User: The target is an acyl carrier protein from an unclassified Pseudomonas: MDYFKSTRRNITPNSRLVEDLYIDSMSLVELVMALNESFAIELPEDEVAQWKTVRDICTSIVSCPHTMS

The starting antibody Fv, with its heavy (HC) and light (LC) chains each numbered sequentially, is: VH: EVQLVQSGGGLVQPGRSLRLSCTASGFTSRPLMYSWVRQAPGKGLEWVGFIRNVAGVITTEYAASVKGRFTISRDDSKSIAYLQMNSLKTEDTAVYYCTRLEIRNRYWGQGTLVTVSS VL: DVVMTQSPLSLPVTPGEPASISCRSSQSLLSSFGFNRLDWYLQKPGQSPQLLIYLASKRASGVPDRFSGSGSGTDFTLKISRVEAEDVGVYYCMQMTPDSPATFGPGTKVDIK

Predicted structure:
């Protein structure tokens, strides 16, 4: 979420990753890695492959168990 | 065990067509992107193009040297990527690799030799 | 297109000694997410390229810890802390920016001297 706020765009849960935010393959890889680090989680790749909107990302984060070491 | 297995190469005359296949197995999800990279004999690596699927949106891009002649496609239900090569030139002679982008890895197939010669 | 260069182009090594390969890009590879979009590959003789380092500094699974990557922006380095005989081959850096063709460096051939 915070990674998109440097643009002047309004980001909502309905914002579409490609059509509204222009996310490409490498940006998605980087976003997933940043989220995993920030929330101490490991987002499932099959869920990531299904993401279409910001809401989908948030849902995956909330449902993901924390990694503990 | 994850694998990318390629097929479809061979010897063809200039002006003819070939289709290369890249079959993925052992992966748990469809990829964000397949790419094709080629290596002419004794030369370095050259990107050919990609096909990506992000949020259900399919996008392709091609190197200038092949645009208009080559087409990349994918069938995610069969876990296959294709490279259709039309109007082949002798300059297209190379080993062609398929690649697959993952979050923590980049996977490469074994390579397929395409020889374009009279 | 982003132009990639490598130095040296040929690197004779003695097993057990360190080795260092430089890669430079014509444009910054640092993304807005703070990652550098640069990968390192090794192509051993007769084989497909294999990933060593992704996003400039992250080791791929199964890659020995003697391999490390560093750098940011336009200047990147691959280091091998102690070269082994199995490390011979051609090392390529590669960039992948979202709106331009992926490009590879010319390669650095690492050989036992």
């Amino acid at each position: 979420m915070d990674y998109f706020k440097s643009t002047r765009r309004n980001i909502t849960p309905n914002s579409r990753l490609v059509e509204d935010l222009y996310i490409d393959s490498m940006s998605l890889v980087e976003l997933v890695m940043a989220l995993n680090e920030s929330f101490a989680i490991e987002l499932p790749e099959d869920e990531v492959a299904q993401w279409k909107t910001v809401r989908d990302i948030c849902t995956s984060i909330v449902s993901c168990p924390h990694t503990m070491s | 065990e994850v694998q990318l297995v390629q097929s479809g190469g061979g010897l063809v005359q200039p002006g003819r067509s070939l289709r290369l296949s890249c079959t993925a197995s052992g992966f748990t999800s469809r990829p964000l992107m397949y790419s094709w990279v080629r290596q002419a004999p004794g030369k370095g690596l050259e990107w050919v193009g990609f096909i990506r699927n992000v949020a259900g949106v399919i996008t392709t891009e091609y190197a200038a040297s092949v645009k208009g002649r080559f087409t990349i496609s994918r069938d995610d239900s069969k876990s296959i990527a294709y490279l259709q090569m039309n109007s082949l030139k002798t300059e297209d002679t190379a080993v062609y690799y398929c690649t697959r982008l993952e979050i923590r890895n980049r996977y490469w197939g074994q390579g397929t030799l395409v020889t374009v010669s009279s | 297109d982003v132009v990639m260069t490598q130095s040296p182009l040929s690197l004779p090594v003695t097993p057990g000694e360190p080795a260092s390969i430089s890669c430079r890009s014509s444009q910054s590879l640092l993304s807005s997410f703070g990652f550098n979009r640069l990968d390192w590959y090794l192509q051993k003789p007769g084989q497909s390229p294999q990933l060593l380092i992704y996003l400039a500094s992250k080791r791929a699974s199964g890659v020995p810890d003697r391999f490390s990557g560093s750098g940011s922006g336009t200047d990147f380095t691959l280091k091998i802390s102690r070269v082994e005989a199995e490390d011979v081959g051609v090392y390529y850096c590669m960039q992948m920016t979202p709106d331009s063709p992926a490009t590879f460096g010319p390669g650095t051939k690492v050989d036992i001297k």

Advisor: All structures and binding effects here are computed predictions, not measurements.

User: Is LC S31L with F33R and Y54F bad news for binding?

Advisor: Neither good nor bad, by prediction. LC R33 trades phenylalanine's packing for a salt bridge to target E30 and a hydrogen bond to S27, but LC L31 loses serine's hydrogen bond to E30. LC F54 still meets target M33. Gains and losses may cancel, and the starting design remains the current lead.

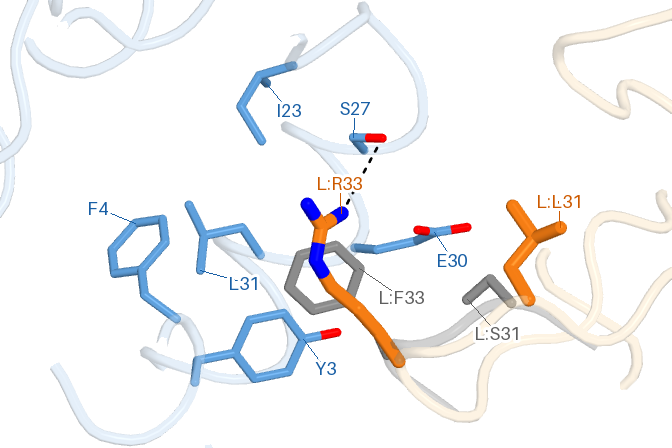
LC F33R and S31L near target S27, E30 and L31, with old side chains gray, new ones orange and target residues blue. Only one of the repeated predictions is pictured each time, with dashes for its possible hydrogen bonds; the text goes by what most predictions agree on, which may be fewer bonds.

User: Good or bad for binding: HC L101I with LC P98Y?

Advisor: Bad, in the prediction. In the current lead, HC L101 rests against target S25, M26 and V29, and LC P98 against D24. The candidate cannot be placed reliably, so contacts offer no explanation.

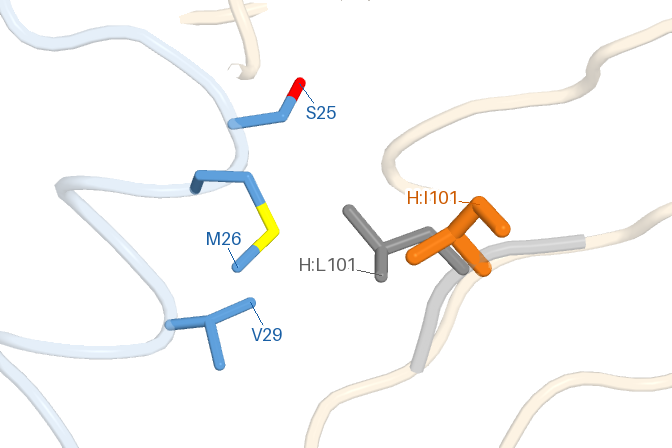
HC L101I overlaid on the earlier design's pose, beside target S25, M26 and V29.

User: Suppose HC A55F, LC R37D and LC Y54A are introduced. What happens?

Advisor: Predicted binding weakens. The binding pose is uncertain, but replacing LC R37, which salt-bridges target E30, with an acid plausibly brings repulsion. HC A55 against target K52 and LC Y54 against M33 also change, so blame is unresolved.

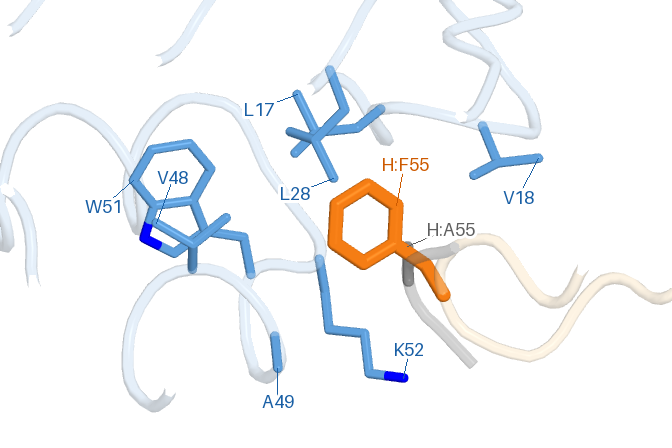
HC A55F near target V18, W51 and K52.

User: Does HC V54S with LC Y54W and L55A compromise binding?

Advisor: Yes, it is predicted to. HC V54 covers target V18, D24 and S25, LC Y54 meets M33, and LC L55 grazes that same area. Serine and alanine offer less nonpolar surface and tryptophan needs more room, but without a dependable pose these are guesses.

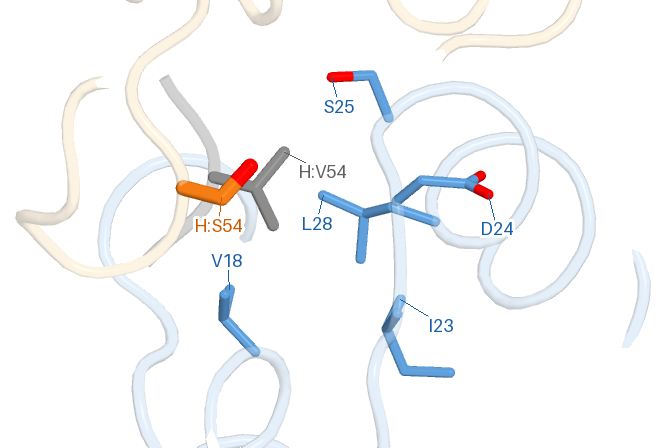
HC V54S near target V18, D24 and S25.

User: Statement: HC R104Y with LC F33L and P98H impairs recognition. True?

Advisor: Not true; predicted recognition improves, and this becomes the current lead. In CDR-H3, HC R104 offers only a salt bridge to target E42. Tyrosine lies against target V32, M33, E42 and E45 and hydrogen-bonds to N36 and the L43 backbone, suiting a partly nonpolar, partly polar patch. LC L33 keeps target E30 and L31 but loses S27, while LC H98 drops the D24 contact. Tyrosine looks the likeliest contributor, though it is not isolated.

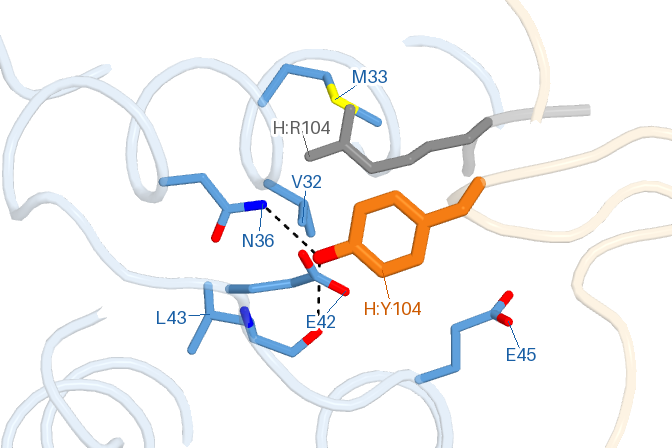
HC R104Y among target V32, M33, N36, E42, L43 and E45.

User: Is HC G56D with LC F35Y bad news?

Advisor: No, the prediction is good news, and both are carried forward. In CDR-H2, HC D56 forms a salt bridge with target K52, which glycine only brushes. In CDR-L1, LC Y35 keeps the ring's contacts with target E30, M33 and A34, while its hydroxyl adds hydrogen bonds to E37 and the A34 backbone. Either or both may help.

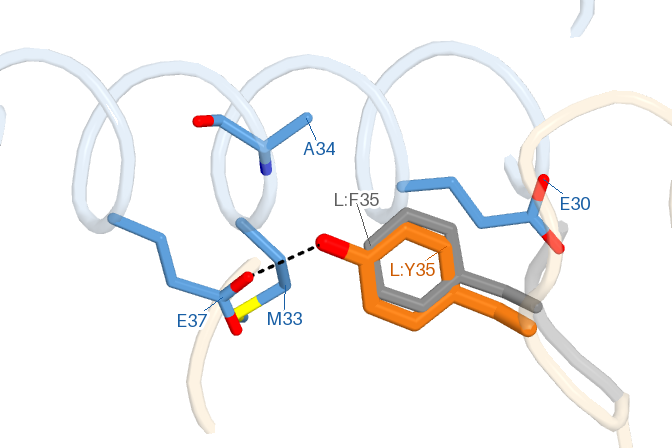
LC F35Y beside target E30, M33, A34 and E37.

User: Good or bad: HC V57I with LC M96D?

Advisor: Bad for predicted binding. HC I57 keeps target V18 and additionally reaches E19. LC D96 still touches target M26, but puts a charge where methionine gives a nonpolar match, which may be the cost.

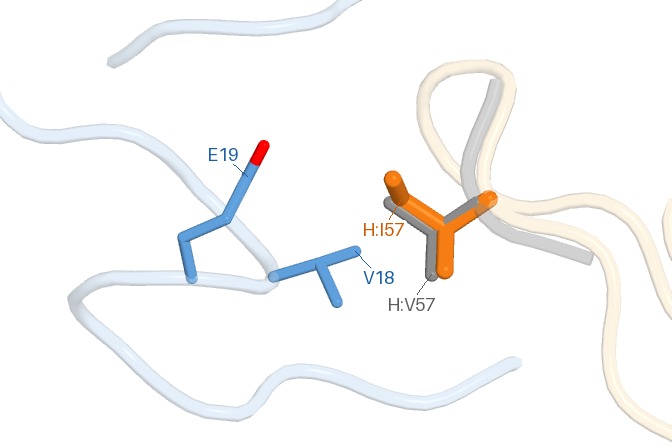
HC V57I beside target V18 and E19.

User: What if HC I103M and Y104T go in?

Advisor: Binding is expected to weaken. HC M103 keeps isoleucine's contacts with target V29, V32, E45 and V48 but loses the backbone hydrogen bond to E45. HC T104 makes no lasting contact, probably being too short to reach tyrosine's partners.

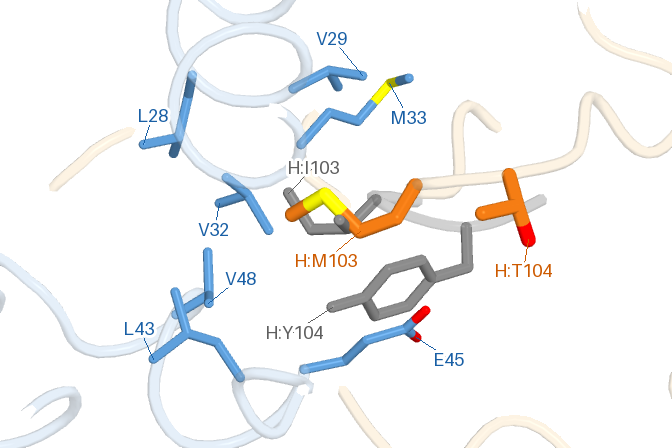
HC I103M and Y104T near target V29, V32, M33, E45 and V48.

User: Does HC D56G with HC L101V and LC L55F compromise binding?

Advisor: Yes, in the model. LC F55 presses on target M26, V29, E30 and M33, which leucine only skims, and HC 101 stays marginal. However, HC G56 gives up the target K52 salt bridge, and HC I103 loses V48 and its hydrogen bond to E45. Those losses may outweigh the new packing.

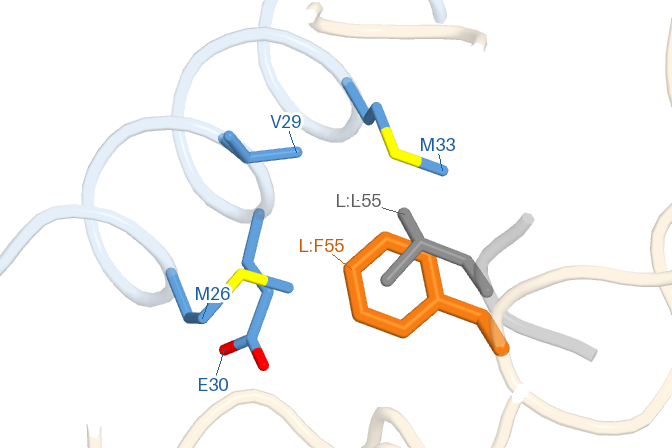
LC L55F against target M26, V29, E30 and M33.

User: Statement: HC E102R with LC L33T impairs recognition. True?

Advisor: True; predicted recognition falls sharply. Yet HC R102 turns a like-charge encounter with target E45 into a salt bridge, and LC T33 adds a hydrogen bond to target E30. These favorable-looking contacts do not explain the drop.

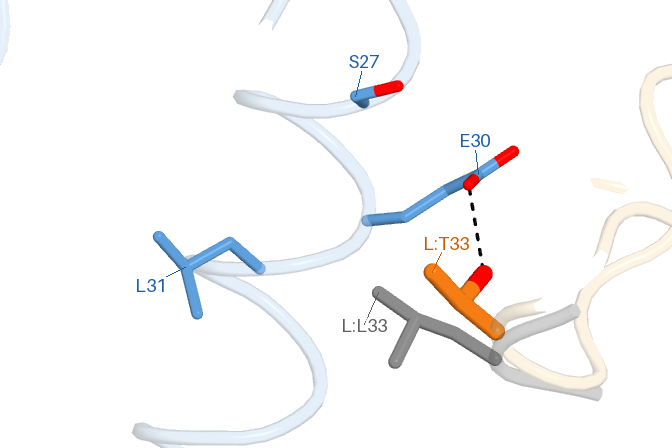
LC L33T beside target S27, E30 and L31.

User: Is HC T28K with A55E bad news?

Advisor: Neither good nor bad; predicted binding holds, and the current lead stays. HC K28, like threonine, hardly reaches target D46. HC E55 keeps target K52, salt-bridges R16 and hydrogen-bonds to the V18 backbone. CDR-H1 meanwhile loses contacts with target L28, D46 and A49, perhaps offsetting that.

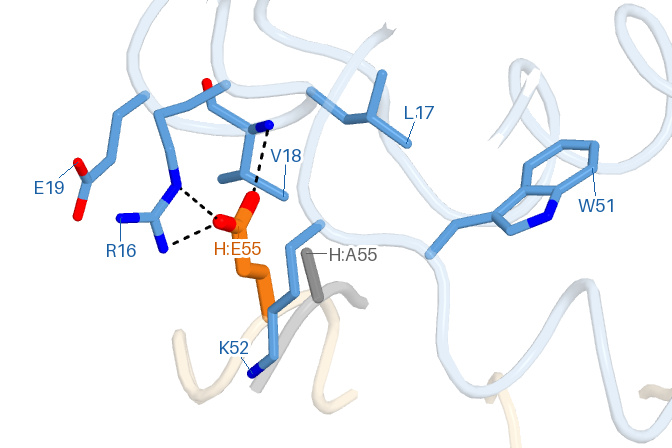
HC A55E near target R16, V18 and K52.

User: Good or bad: HC M33D with E102G?

Advisor: Good, as predicted binding improves, making this the current lead. HC D33 hydrogen-bonds to target S25, which methionine scarcely touches, and HC R52 also gains a bond to S25. HC G102 removes an acid beside target E45. Since the arginine candidate fares poorly, having no side chain may matter as well as charge, though neither substitution is isolated.

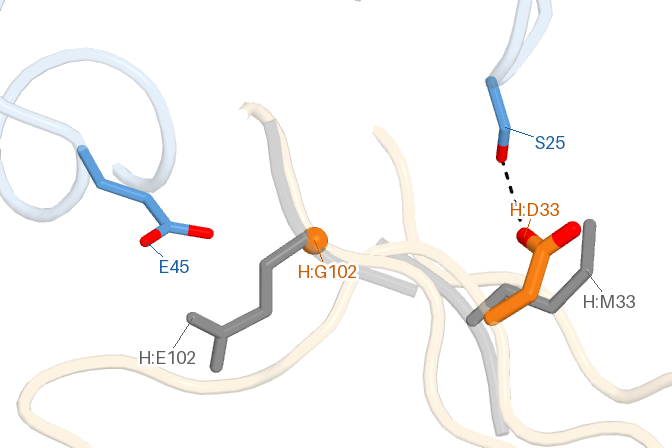
HC E102G and M33D with target E45 and S25.

User: Suppose HC V54Y and LC R37Y are introduced. What then?

Advisor: Predicted binding weakens greatly. HC Y54 extends beyond target V18 and S25 to D24, L28 and the I23 backbone. But LC Y37, though still touching target E30, loses arginine's salt bridge to it, the hydrogen bond to S27 and contact with M26. That network is a plausible cause, although CDR-H1 also sheds contacts.

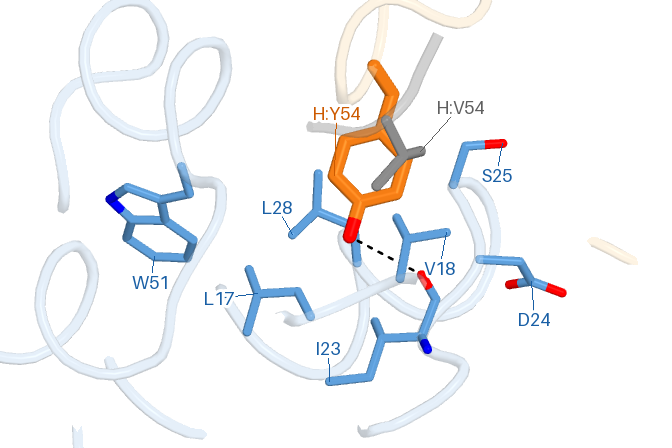
HC V54Y among target V18, I23, D24, S25 and L28.

User: Does HC G102S with Y104T compromise binding?

Advisor: Yes, predicted binding declines. HC S102, like glycine, only brushes target V29 and E45. HC T104 forfeits tyrosine's packing on target V32, M33 and E42 and both hydrogen bonds. Both threonine candidates lose ground, which points toward the missing tyrosine.

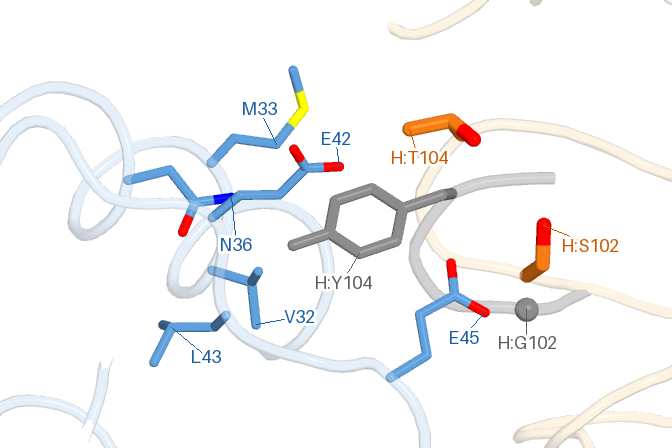
HC Y104T and G102S near target V32, M33, N36, E42 and E45.

User: Statement: HC A55M with LC H98W impairs recognition. True?

Advisor: True, according to the prediction. HC M55 reaches target V18, L28 and W51, but HC V54 loses V18 and HC D56 loses its packing against K52. LC H98, which hydrogen-bonds to target D24 in the current lead, gives way to a tryptophan that merely leans on D24 and S27. The added bulk may displace useful contacts.

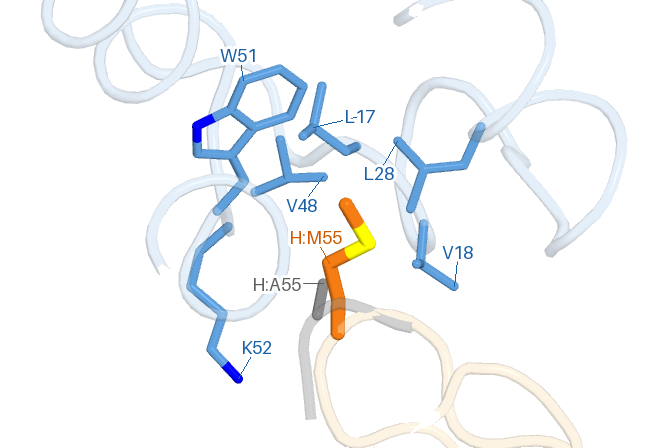
HC A55M near target V18, L28, W51 and K52.

User: Is HC S29D with HC L32R and LC Y35D bad news?

Advisor: Yes, the prediction is unfavorable. HC D29 shifts from target D46 to A49, and HC R32 loosens leucine's contact with S25. LC D35 loses tyrosine's hydrogen bonds and its contacts with target M33 and A34, and sits near the like-charged E30, a likely penalty.

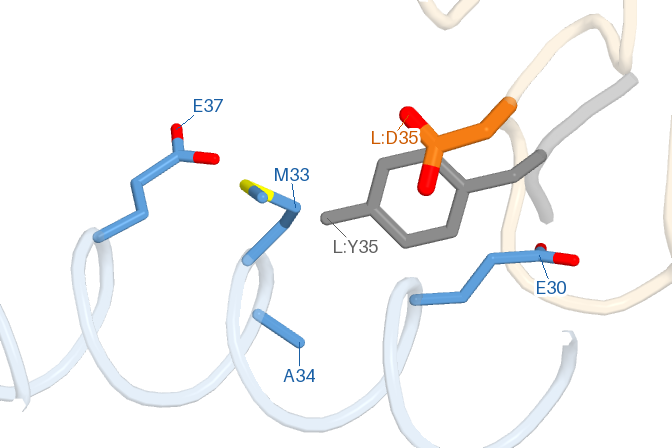
LC Y35D beside target E30, M33, A34 and E37.

User: Which design is best overall, and what does this target want?

Advisor: The best carries HC M33D, G56D, E102G and R104Y with LC F33L, F35Y and P98H. Its predicted binding is far better than the start's, with moderate confidence in the interface: VH: EVQLVQSGGGLVQPGRSLRLSCTASGFTSRPLDYSWVRQAPGKGLEWVGFIRNVADVITTEYAASVKGRFTISRDDSKSIAYLQMNSLKTEDTAVYYCTRLGIYNRYWGQGTLVTVSS VL: DVVMTQSPLSLPVTPGEPASISCRSSQSLLSSLGYNRLDWYLQKPGQSPQLLIYLASKRASGVPDRFSGSGSGTDFTLKISRVEAEDVGVYYCMQMTHDSPATFGPGTKVDIK

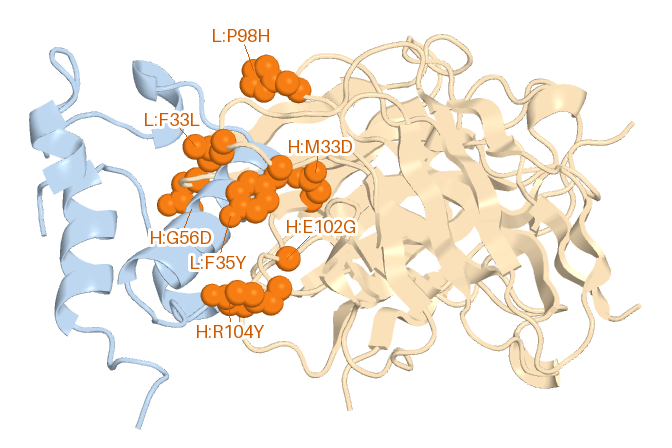
The final complex, with the target pale blue, the binder pale orange and side chains that differ from the start as orange spheres.

The predictions favor tyrosines at HC 104 and LC 35, flanking target M33 with rings that pack and hydroxyls that can hydrogen-bond. They favor arginine at LC 37 for target E30 and S27, aspartate at HC 56 for K52, and hydrogen-bonding partners at HC 33 and LC 98 for S25 and D24. Nonpolar HC I103, HC V54 and LC M96 cover target V29 and V32, V18, and M26 respectively, while glycine suits HC 102 beside E45.

They disfavor acids facing target E30 or M26, shortening either tyrosine, and gaining bulk at the expense of existing polar bonds. Because the substitutions come in groups, each of these preferences is an inference.